# Side-chain swaps in an antibody Fv against a receiver domain

A phenylalanine on a helix, set among acidic side chains, marks the site studied here on the Cyclic-phosphate processing Receiver domain-containing protein. All structures and effects on binding are computed predictions, not measurements.

Target: MSYDMFLDDERLPPTNRPGKPERDWVIVRSYQQAVDYIEENGFPRFISFDHDLGEAKETGYDFAKWLISQDIDKMWMPEDFDFYVHSQNPIGKLNIEKAFESYFNYLEMQSEKL

Starting Fv: VH: QVQLVQSGAEVKKPGSSVKVSCKASGGLFIRFEYSWVRQAPGQGLEWMGSIGPKSRITNYAQKFQGRVTITADESTSTAYMELSSLRSEDTAVYYCARSQGRAFFHWGQGTLVTVSS VL: DIQMTQSPSSVSASVGDRVTITCRASQGIDHGLNWYQQKPGKAPKLLIYAAERLNSGVPSRFSGSGSGTDFTLTISSLQPEDFATYYCQQKYSLYTFGQGTKVEIK

Computed backbone of the complex, before any changes:
Amino acid sequence: MSYDMFLDDERLPPTNRPGKPERDWVIVRSYQQAVDYIEENGFPRFISFDHDLGEAKETGYDFAKWLISQDIDKMWMPEDFDFYVHSQNPIGKLNIEKAFESYFNYLEMQSEKL
Amino acid sequence: QVQLVQSGAEVKKPGSSVKVSCKASGGLFIRFEYSWVRQAPGQGLEWMGSIGPKSRITNYAQKFQGRVTITADESTSTAYMELSSLRSEDTAVYYCARSQGRAFFHWGQGTLVTVSS
Amino acid sequence: DIQMTQSPSSVSASVGDRVTITCRASQGIDHGLNWYQQKPGKAPKLLIYAAERLNSGVPSRFSGSGSGTDFTLTISSLQPEDFATYYCQQKYSLYTFGQGTKVEIK
Repeated sequence: MSYDMFLDDERLPPTNRPGKPERDWVIVRSYQQAVDYIEENGFPRFISFDHDLGEAKETGYDFAKWLISQDIDKMWMPEDFDFYVHSQNPIGKLNIEKAFESYFNYLEMQSEKL
Repeated sequence: QVQLVQSGAEVKKPGSSVKVSCKASGGLFIRFEYSWVRQAPGQGLEWMGSIGPKSRITNYAQKFQGRVTITADESTSTAYMELSSLRSEDTAVYYCARSQGRAFFHWGQGTLVTVSS
Repeated sequence: DIQMTQSPSSVSASVGDRVTITCRASQGIDHGLNWYQQKPGKAPKLLIYAAERLNSGVPSRFSGSGSGTDFTLTISSLQPEDFATYYCQQKYSLYTFGQGTKVEIK
């Protein structure tokens, strides 16, 4: 079953925007919670990333890198996967966005045969 | 160099069906979602439906549910759209488009389908 | 389904003008809004995705803003090659295009 993931150590997904959001979020509070959930339930259709996850060592960027590494190996990512970075950390936001852009460019250049 | 190359223009009679093809190159075919978008003369863009070739999941706009069938052939890297029970208002240019879930980054050249008696 | 309403339907402008096009969703779509440019006889071309992100190769005079239900495409200084029709598109739940905005020479 497809699902949407919200990674943030404290905040909840926005509920006060105009109109009703269509997303039924799975909320995870740490890198390890996100990894554990995906290993049990599969790759989400959509992720909203924070970067700074409290005092934990791993960041949202570390999670983005882990996702890409898993998709290289397992081809797990849905064809319609998309993401948003809700972090206020401009460096973390840029790093996550660039990681996925580089990966999508790689997928476009990949040969049909290995 | 991503390319989406569509089949040629067609002239159809009302009540018949049309099947348009979209052959993709650049990247692995199964990594991307393929959509069909049409545009009647002088009109705007209208999304018809999509397919994920790996998942085999199709989605159709409500307006076309029951008349449109979208398929994909992995062995030829080709997506297809078939529209049945054609009417004169189905006269349009039909585009295929490819996405990675974010937006339609690549578009085919379009296929004119003319429905006239 | 989510409906997308563009304003204005057309705009008459001169080279060098600032042009603003708005798009309104019938419900919240977060940042799931894209902008396309289309010239006669050609396929649409992606300008902006995720409401604000420029696609590769798109000139910096194009910018997008907004979230939720209200979105704006701005051309800071209109160029001759920018006379075209512009479409917004939501991708929050399936896909829906706005009806288009034609930018014409004054």

H: and L: mark the binder's heavy and light chains, and unprefixed residues belong to the target. Numbering is sequential along each chain, not by an antibody scheme.

Initially, CDR-H3 rests on that phenylalanine, Phe104, CDR-H1 lies along Met75, Leu107 and Glu108, and CDR-H2 hydrogen-bonds to Glu79. The light chain reaches Arg23, Asp82 and Tyr84. This Fv is the first lead.

## H:I30W/H:Q100D/L:Y92R

H:I30W/H:Q100D/L:Y92R is likely, relative to the current lead, highly detrimental to binding. The original residues contact Met75, Phe104 and Glu22/Arg23, respectively, but the variant cannot be placed reliably. Aspartate beside a phenyl ring and arginine beside Arg23 are plausible mismatches, though neither is tested alone.

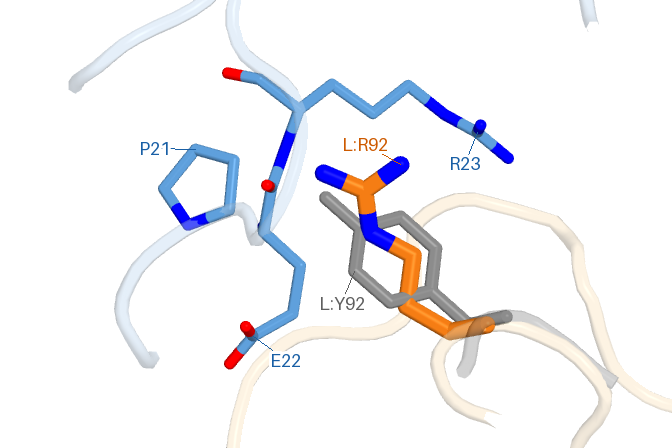
L:Y92R near Pro21, Glu22 and Arg23, overlaid on the earlier pose, with the old side chain gray, the new orange and the target blue. Here and below, any dashes link polar atoms that lie close in one sampled model; the discussion ignores those that don't recur across predictions.

## H:S55R/H:F105R

For H:S55R/H:F105R, the predicted binding verdict is favorable, and this design becomes the lead. In CDR-H2, H:Arg55 loses serine's side-chain hydrogen bond to Glu79, keeps the backbone one and packs against Pro78, albeit near Arg45. H:Arg105 grazes Glu108, where phenylalanine had no stable contact. Added positive charge may suit this acidic surface, but the two contributions cannot be separated.

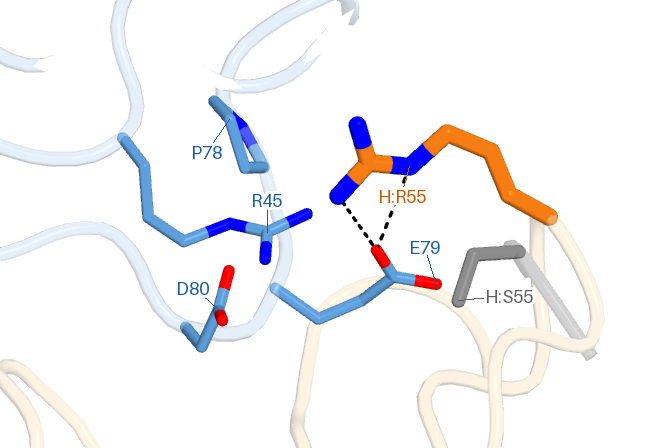
H:S55R with Arg45, Pro78, Glu79 and Asp80.

## H:I30L/H:R55K/L:Y92G

For this binder, H:I30L/H:R55K/L:Y92G is predicted to be binding-neutral, so the lead stands. Packing on Met75, Pro78 and Arg23 gives way to glancing contacts. H:Lys54 regains a hydrogen bond to the Met77 backbone, and position 55 no longer crowds Arg45, which may offset the losses.

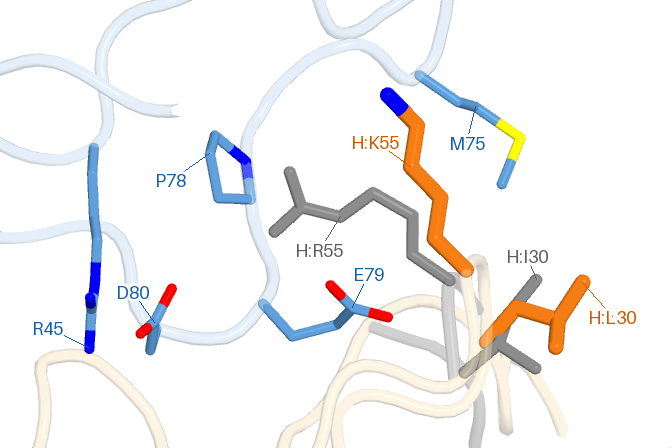
H:R55K and H:I30L with Arg45, Met75, Pro78, Glu79 and Asp80.

## H:E33T/H:S99K/L:G28K

H:E33T/H:S99K/L:G28K is expected to be highly detrimental to binding. In the lead, H:Glu33 packs against Glu79 near the like-charged Asp80, while H:Ser99 and L:Gly28 make little or no contact. Removing that repulsion looks reasonable, but the variant has no dependable pose, leaving the loss unexplained.

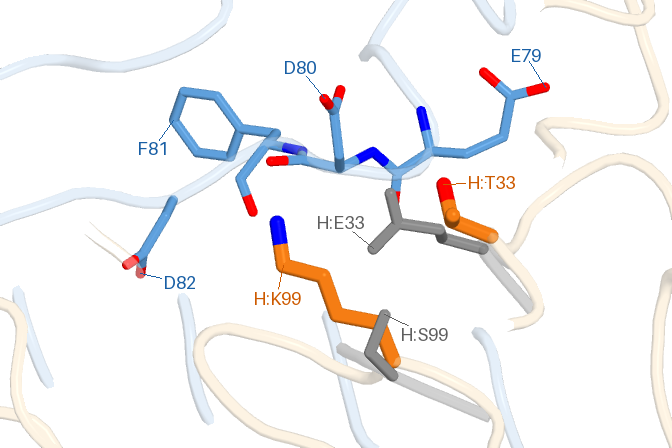
H:E33T and H:S99K near Glu79, Asp80, Phe81 and Asp82, overlaid on the earlier pose.

## H:G52D/H:R102S

The computed verdict on H:G52D/H:R102S is strongly unfavorable. In the lead's CDR-H3, H:Arg102 packs against Asp80 and Asp82 and forms a salt bridge with Asp80. Serine offers only a backbone hydrogen bond to Glu79, while H:Asp52 brings another carboxylate beside that residue. The pose shifts, and H:Lys54 and H:Arg55 lose their backbone bonds to Glu79. Both swaps probably worsen the charge match.

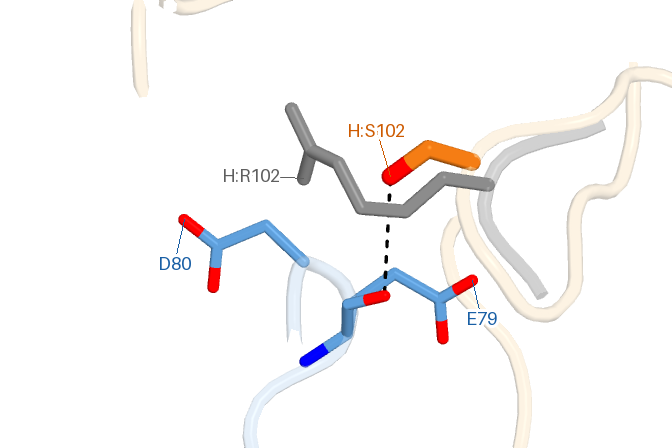
H:R102S with Glu79 and Asp80, the earlier binder overlaid on the new pose.

## H:G101L

H:G101L is predicted to help binding and is carried forward. Glycine at this CDR-H3 position only brushes Phe81 and Asp82, whereas leucine packs against both and against Phe83 and Phe104. The gain belongs to this single swap and probably comes from filling vacant space beside the aromatic residues.

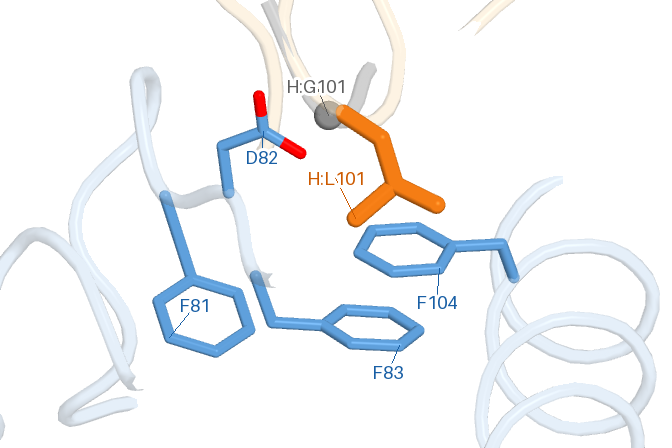
H:G101L with Phe81, Asp82, Phe83 and Phe104.

## H:I30N/H:G52A/L:L94G

Relative to the current lead, H:I30N/H:G52A/L:L94G is likely neutral for binding and is not adopted. H:Asn30 gives up the Met75 contact, H:Ala52 adds packing on Glu79, and light-chain position 94 remains without a stable partner. CDR-H1 trades its backbone bond to Glu108 for one to Ser111, apparently an even exchange overall.

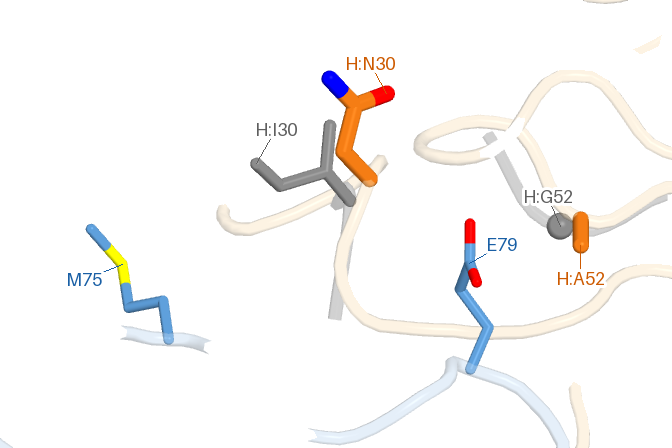
H:I30N and H:G52A with Met75 and Glu79.

## H:G52H

For H:G52H, the modelled binding verdict is unfavorable. Histidine packs against Glu79 and Asp80, where glycine hardly reaches Glu79, but the salt bridge from H:Arg102 to Asp80 disappears. The ring probably crowds the acidic loop and costs more than its contacts return.

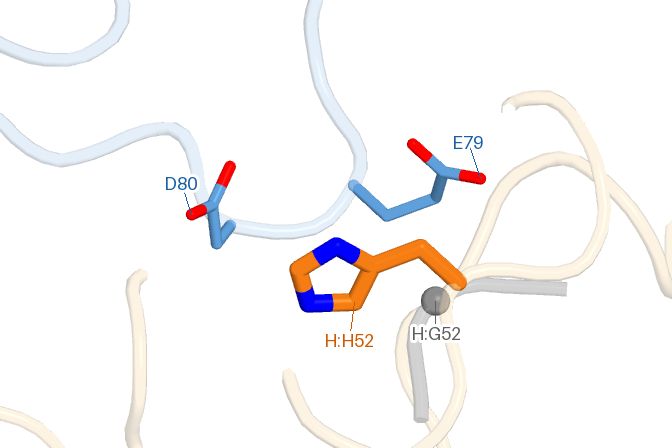
H:G52H with Glu79 and Asp80.

## H:K54M

H:K54M is predicted to be binding-neutral and leaves the lead unchanged. Methionine loses lysine's hydrogen bond to the Met75 backbone but packs against Glu79, and its own backbone still bonds to that glutamate. Positive charge appears dispensable at this CDR-H2 position.

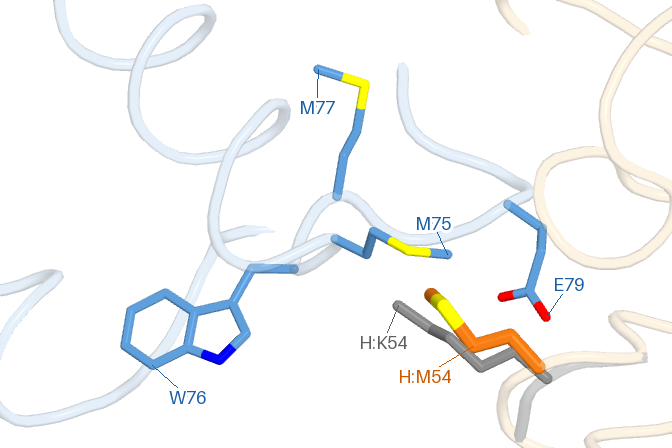
H:K54M with Met75, Trp76, Met77 and Glu79.

## H:G52Q/H:R102H

H:G52Q/H:R102H is likely far worse for binding than the current lead. H:Gln52 hydrogen-bonds to Asp80, and H:His102 bonds to that residue's backbone while still packing on both aspartates. These neutral bonds seem a poor substitute for the lost salt bridge, although bulk at position 52 may also contribute.

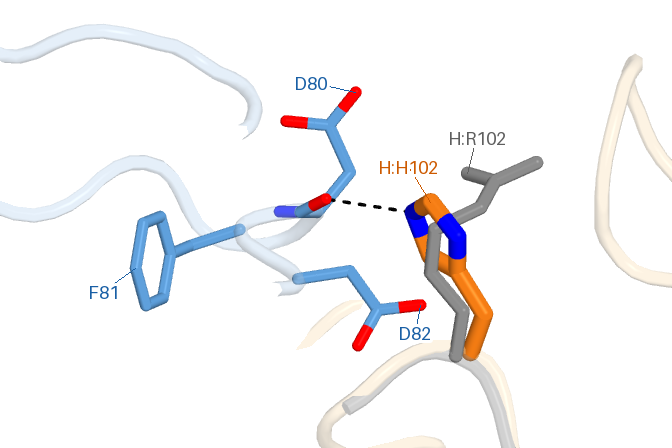
H:R102H with Asp80, Phe81 and Asp82.

## H:G26M/H:R102L

The predicted verdict on H:G26M/H:R102L is unfavorable. H:Leu102 preserves the packing on Asp80 and Asp82 but cannot pair with their charges. In CDR-H1, H:Met26 adds contacts with Ser111 and Glu112, while H:Gly27 loses its backbone bond to Glu108. Either polar loss could outweigh the added packing.

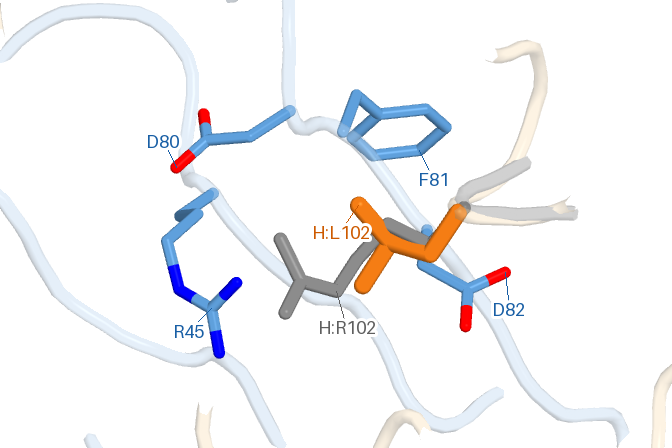
H:R102L with Arg45, Asp80, Phe81 and Asp82.

## H:K54R/H:R55L/L:H31Y

For this binder, H:K54R/H:R55L/L:H31Y is expected to hinder binding. H:Arg54 adds a hydrogen bond to the Met77 backbone, and L:Tyr31 reproduces histidine's contacts with Tyr84. H:Leu55 keeps the backbone bond to Glu79 but leaves Pro78. The contacts do not clearly explain the decline, though losing a positive charge beside the acidic loop may matter.

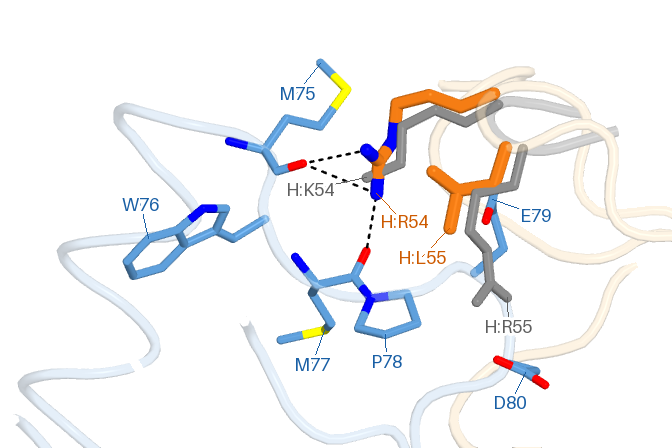
H:K54R and H:R55L with the loop from Met75 to Asp80.

## H:G52A

H:G52A alone is likely neutral for binding and does not replace the lead. The added methyl group packs against Glu79, and H:Lys54 gains packing on Met75 and Glu79. Unlike histidine, alanine appears small enough to leave the Asp80 salt bridge undisturbed.

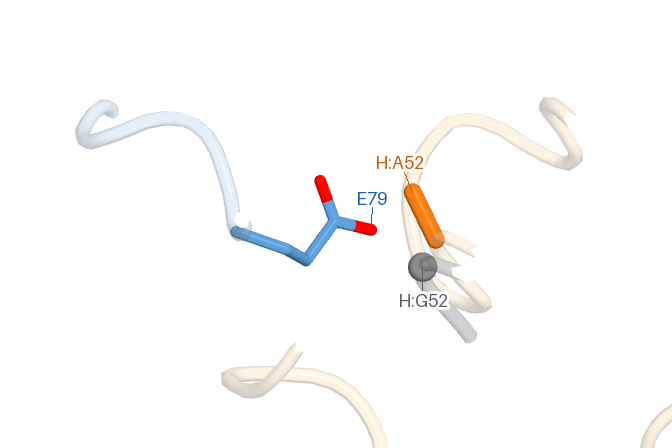
H:G52A with Glu79.

## H:P53N/H:R55L/L:D30Q

For H:P53N/H:R55L/L:D30Q, the computed binding verdict is unfavorable. H:Asn53 adds a backbone bond to Glu79, and H:Leu55 keeps its contacts with Pro78 and Glu79. However, L:Gln30 forfeits aspartate's salt bridges with Arg17 and Lys20, and H:Arg102 loses its bridge to Asp80. Weaker charge pairing on both chains is a plausible cause.

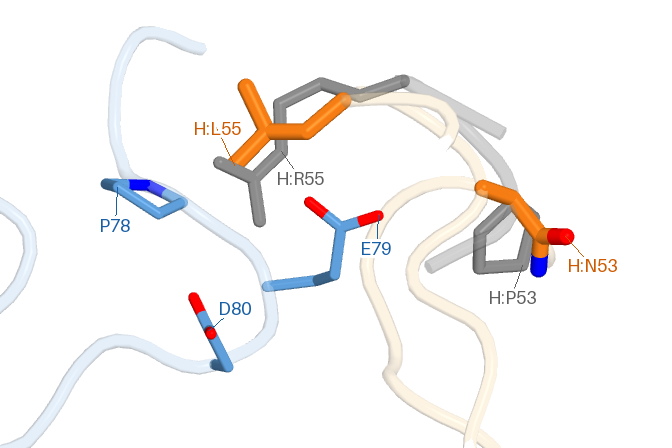
H:R55L and H:P53N with Pro78, Glu79 and Asp80.

## H:G52A/H:K54M/H:Q100V

H:G52A/H:K54M/H:Q100V is predicted to help binding and becomes the lead. H:Ala52 packs against Glu79, and H:Met54 exchanges lysine's bond to Met75 for packing on Met75 and Glu79. H:Val100 replaces glutamine against Phe104, while H:Arg105 gains a hydrogen bond to Asn105. The first two swaps are neutral individually, so the gain may reflect valine's nonpolar fit or the combination. Valine is not tested alone.

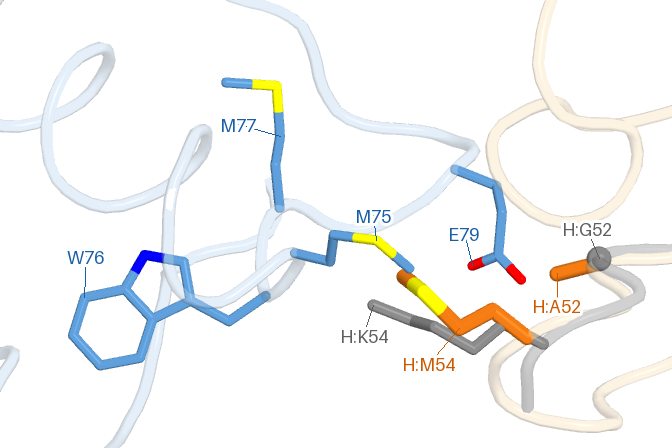
H:K54M and H:G52A with Met75, Trp76, Met77 and Glu79.

## The resulting design

The best design carries H:G52A/H:K54M/H:S55R/H:Q100V/H:G101L/H:F105R. It has a confidently modelled interface and is predicted to bind far better than the starting Fv.

Final Fv: VH: QVQLVQSGAEVKKPGSSVKVSCKASGGLFIRFEYSWVRQAPGQGLEWMGSIAPMRRITNYAQKFQGRVTITADESTSTAYMELSSLRSEDTAVYYCARSVLRAFRHWGQGTLVTVSS VL: DIQMTQSPSSVSASVGDRVTITCRASQGIDHGLNWYQQKPGKAPKLLIYAAERLNSGVPSRFSGSGSGTDFTLTISSLQPEDFATYYCQQKYSLYTFGQGTKVEIK

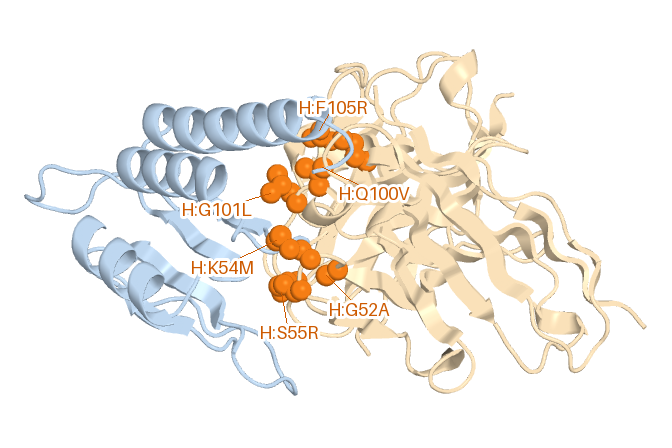
The final complex, with the target pale blue, the binder pale orange and side chains that differ from the start as orange spheres.

## What the target asks of a binder

The predictions favor nonpolar CDR-H3 side chains against Phe83 and Phe104. H:Leu101 has the clearest support, with H:Val100 alongside it and H:Phe32 covering nearby Leu107.

Around this patch, they favor arginines facing carboxylates. H:Arg102 pairs with Asp80, and every design replacing it fares worse, although each carries a second swap. In the final model, H:Arg55 pairs with Glu79 and Asp80, H:Arg98 and H:Arg105 with Glu108, and H:Arg31 with Asp71. The light chain adds complementary charges, notably L:Asp30 against Arg17 and Arg23, and L:Lys91 against Asp82.

Beside Glu79, the predictions favor glycine or alanine at heavy-chain position 52 and backbone hydrogen bonds from positions 54 and 55, with lysine or methionine accepted at 54. They argue against bulky or acidic residues at 52 and against trading salt bridges for extra packing or neutral hydrogen bonds.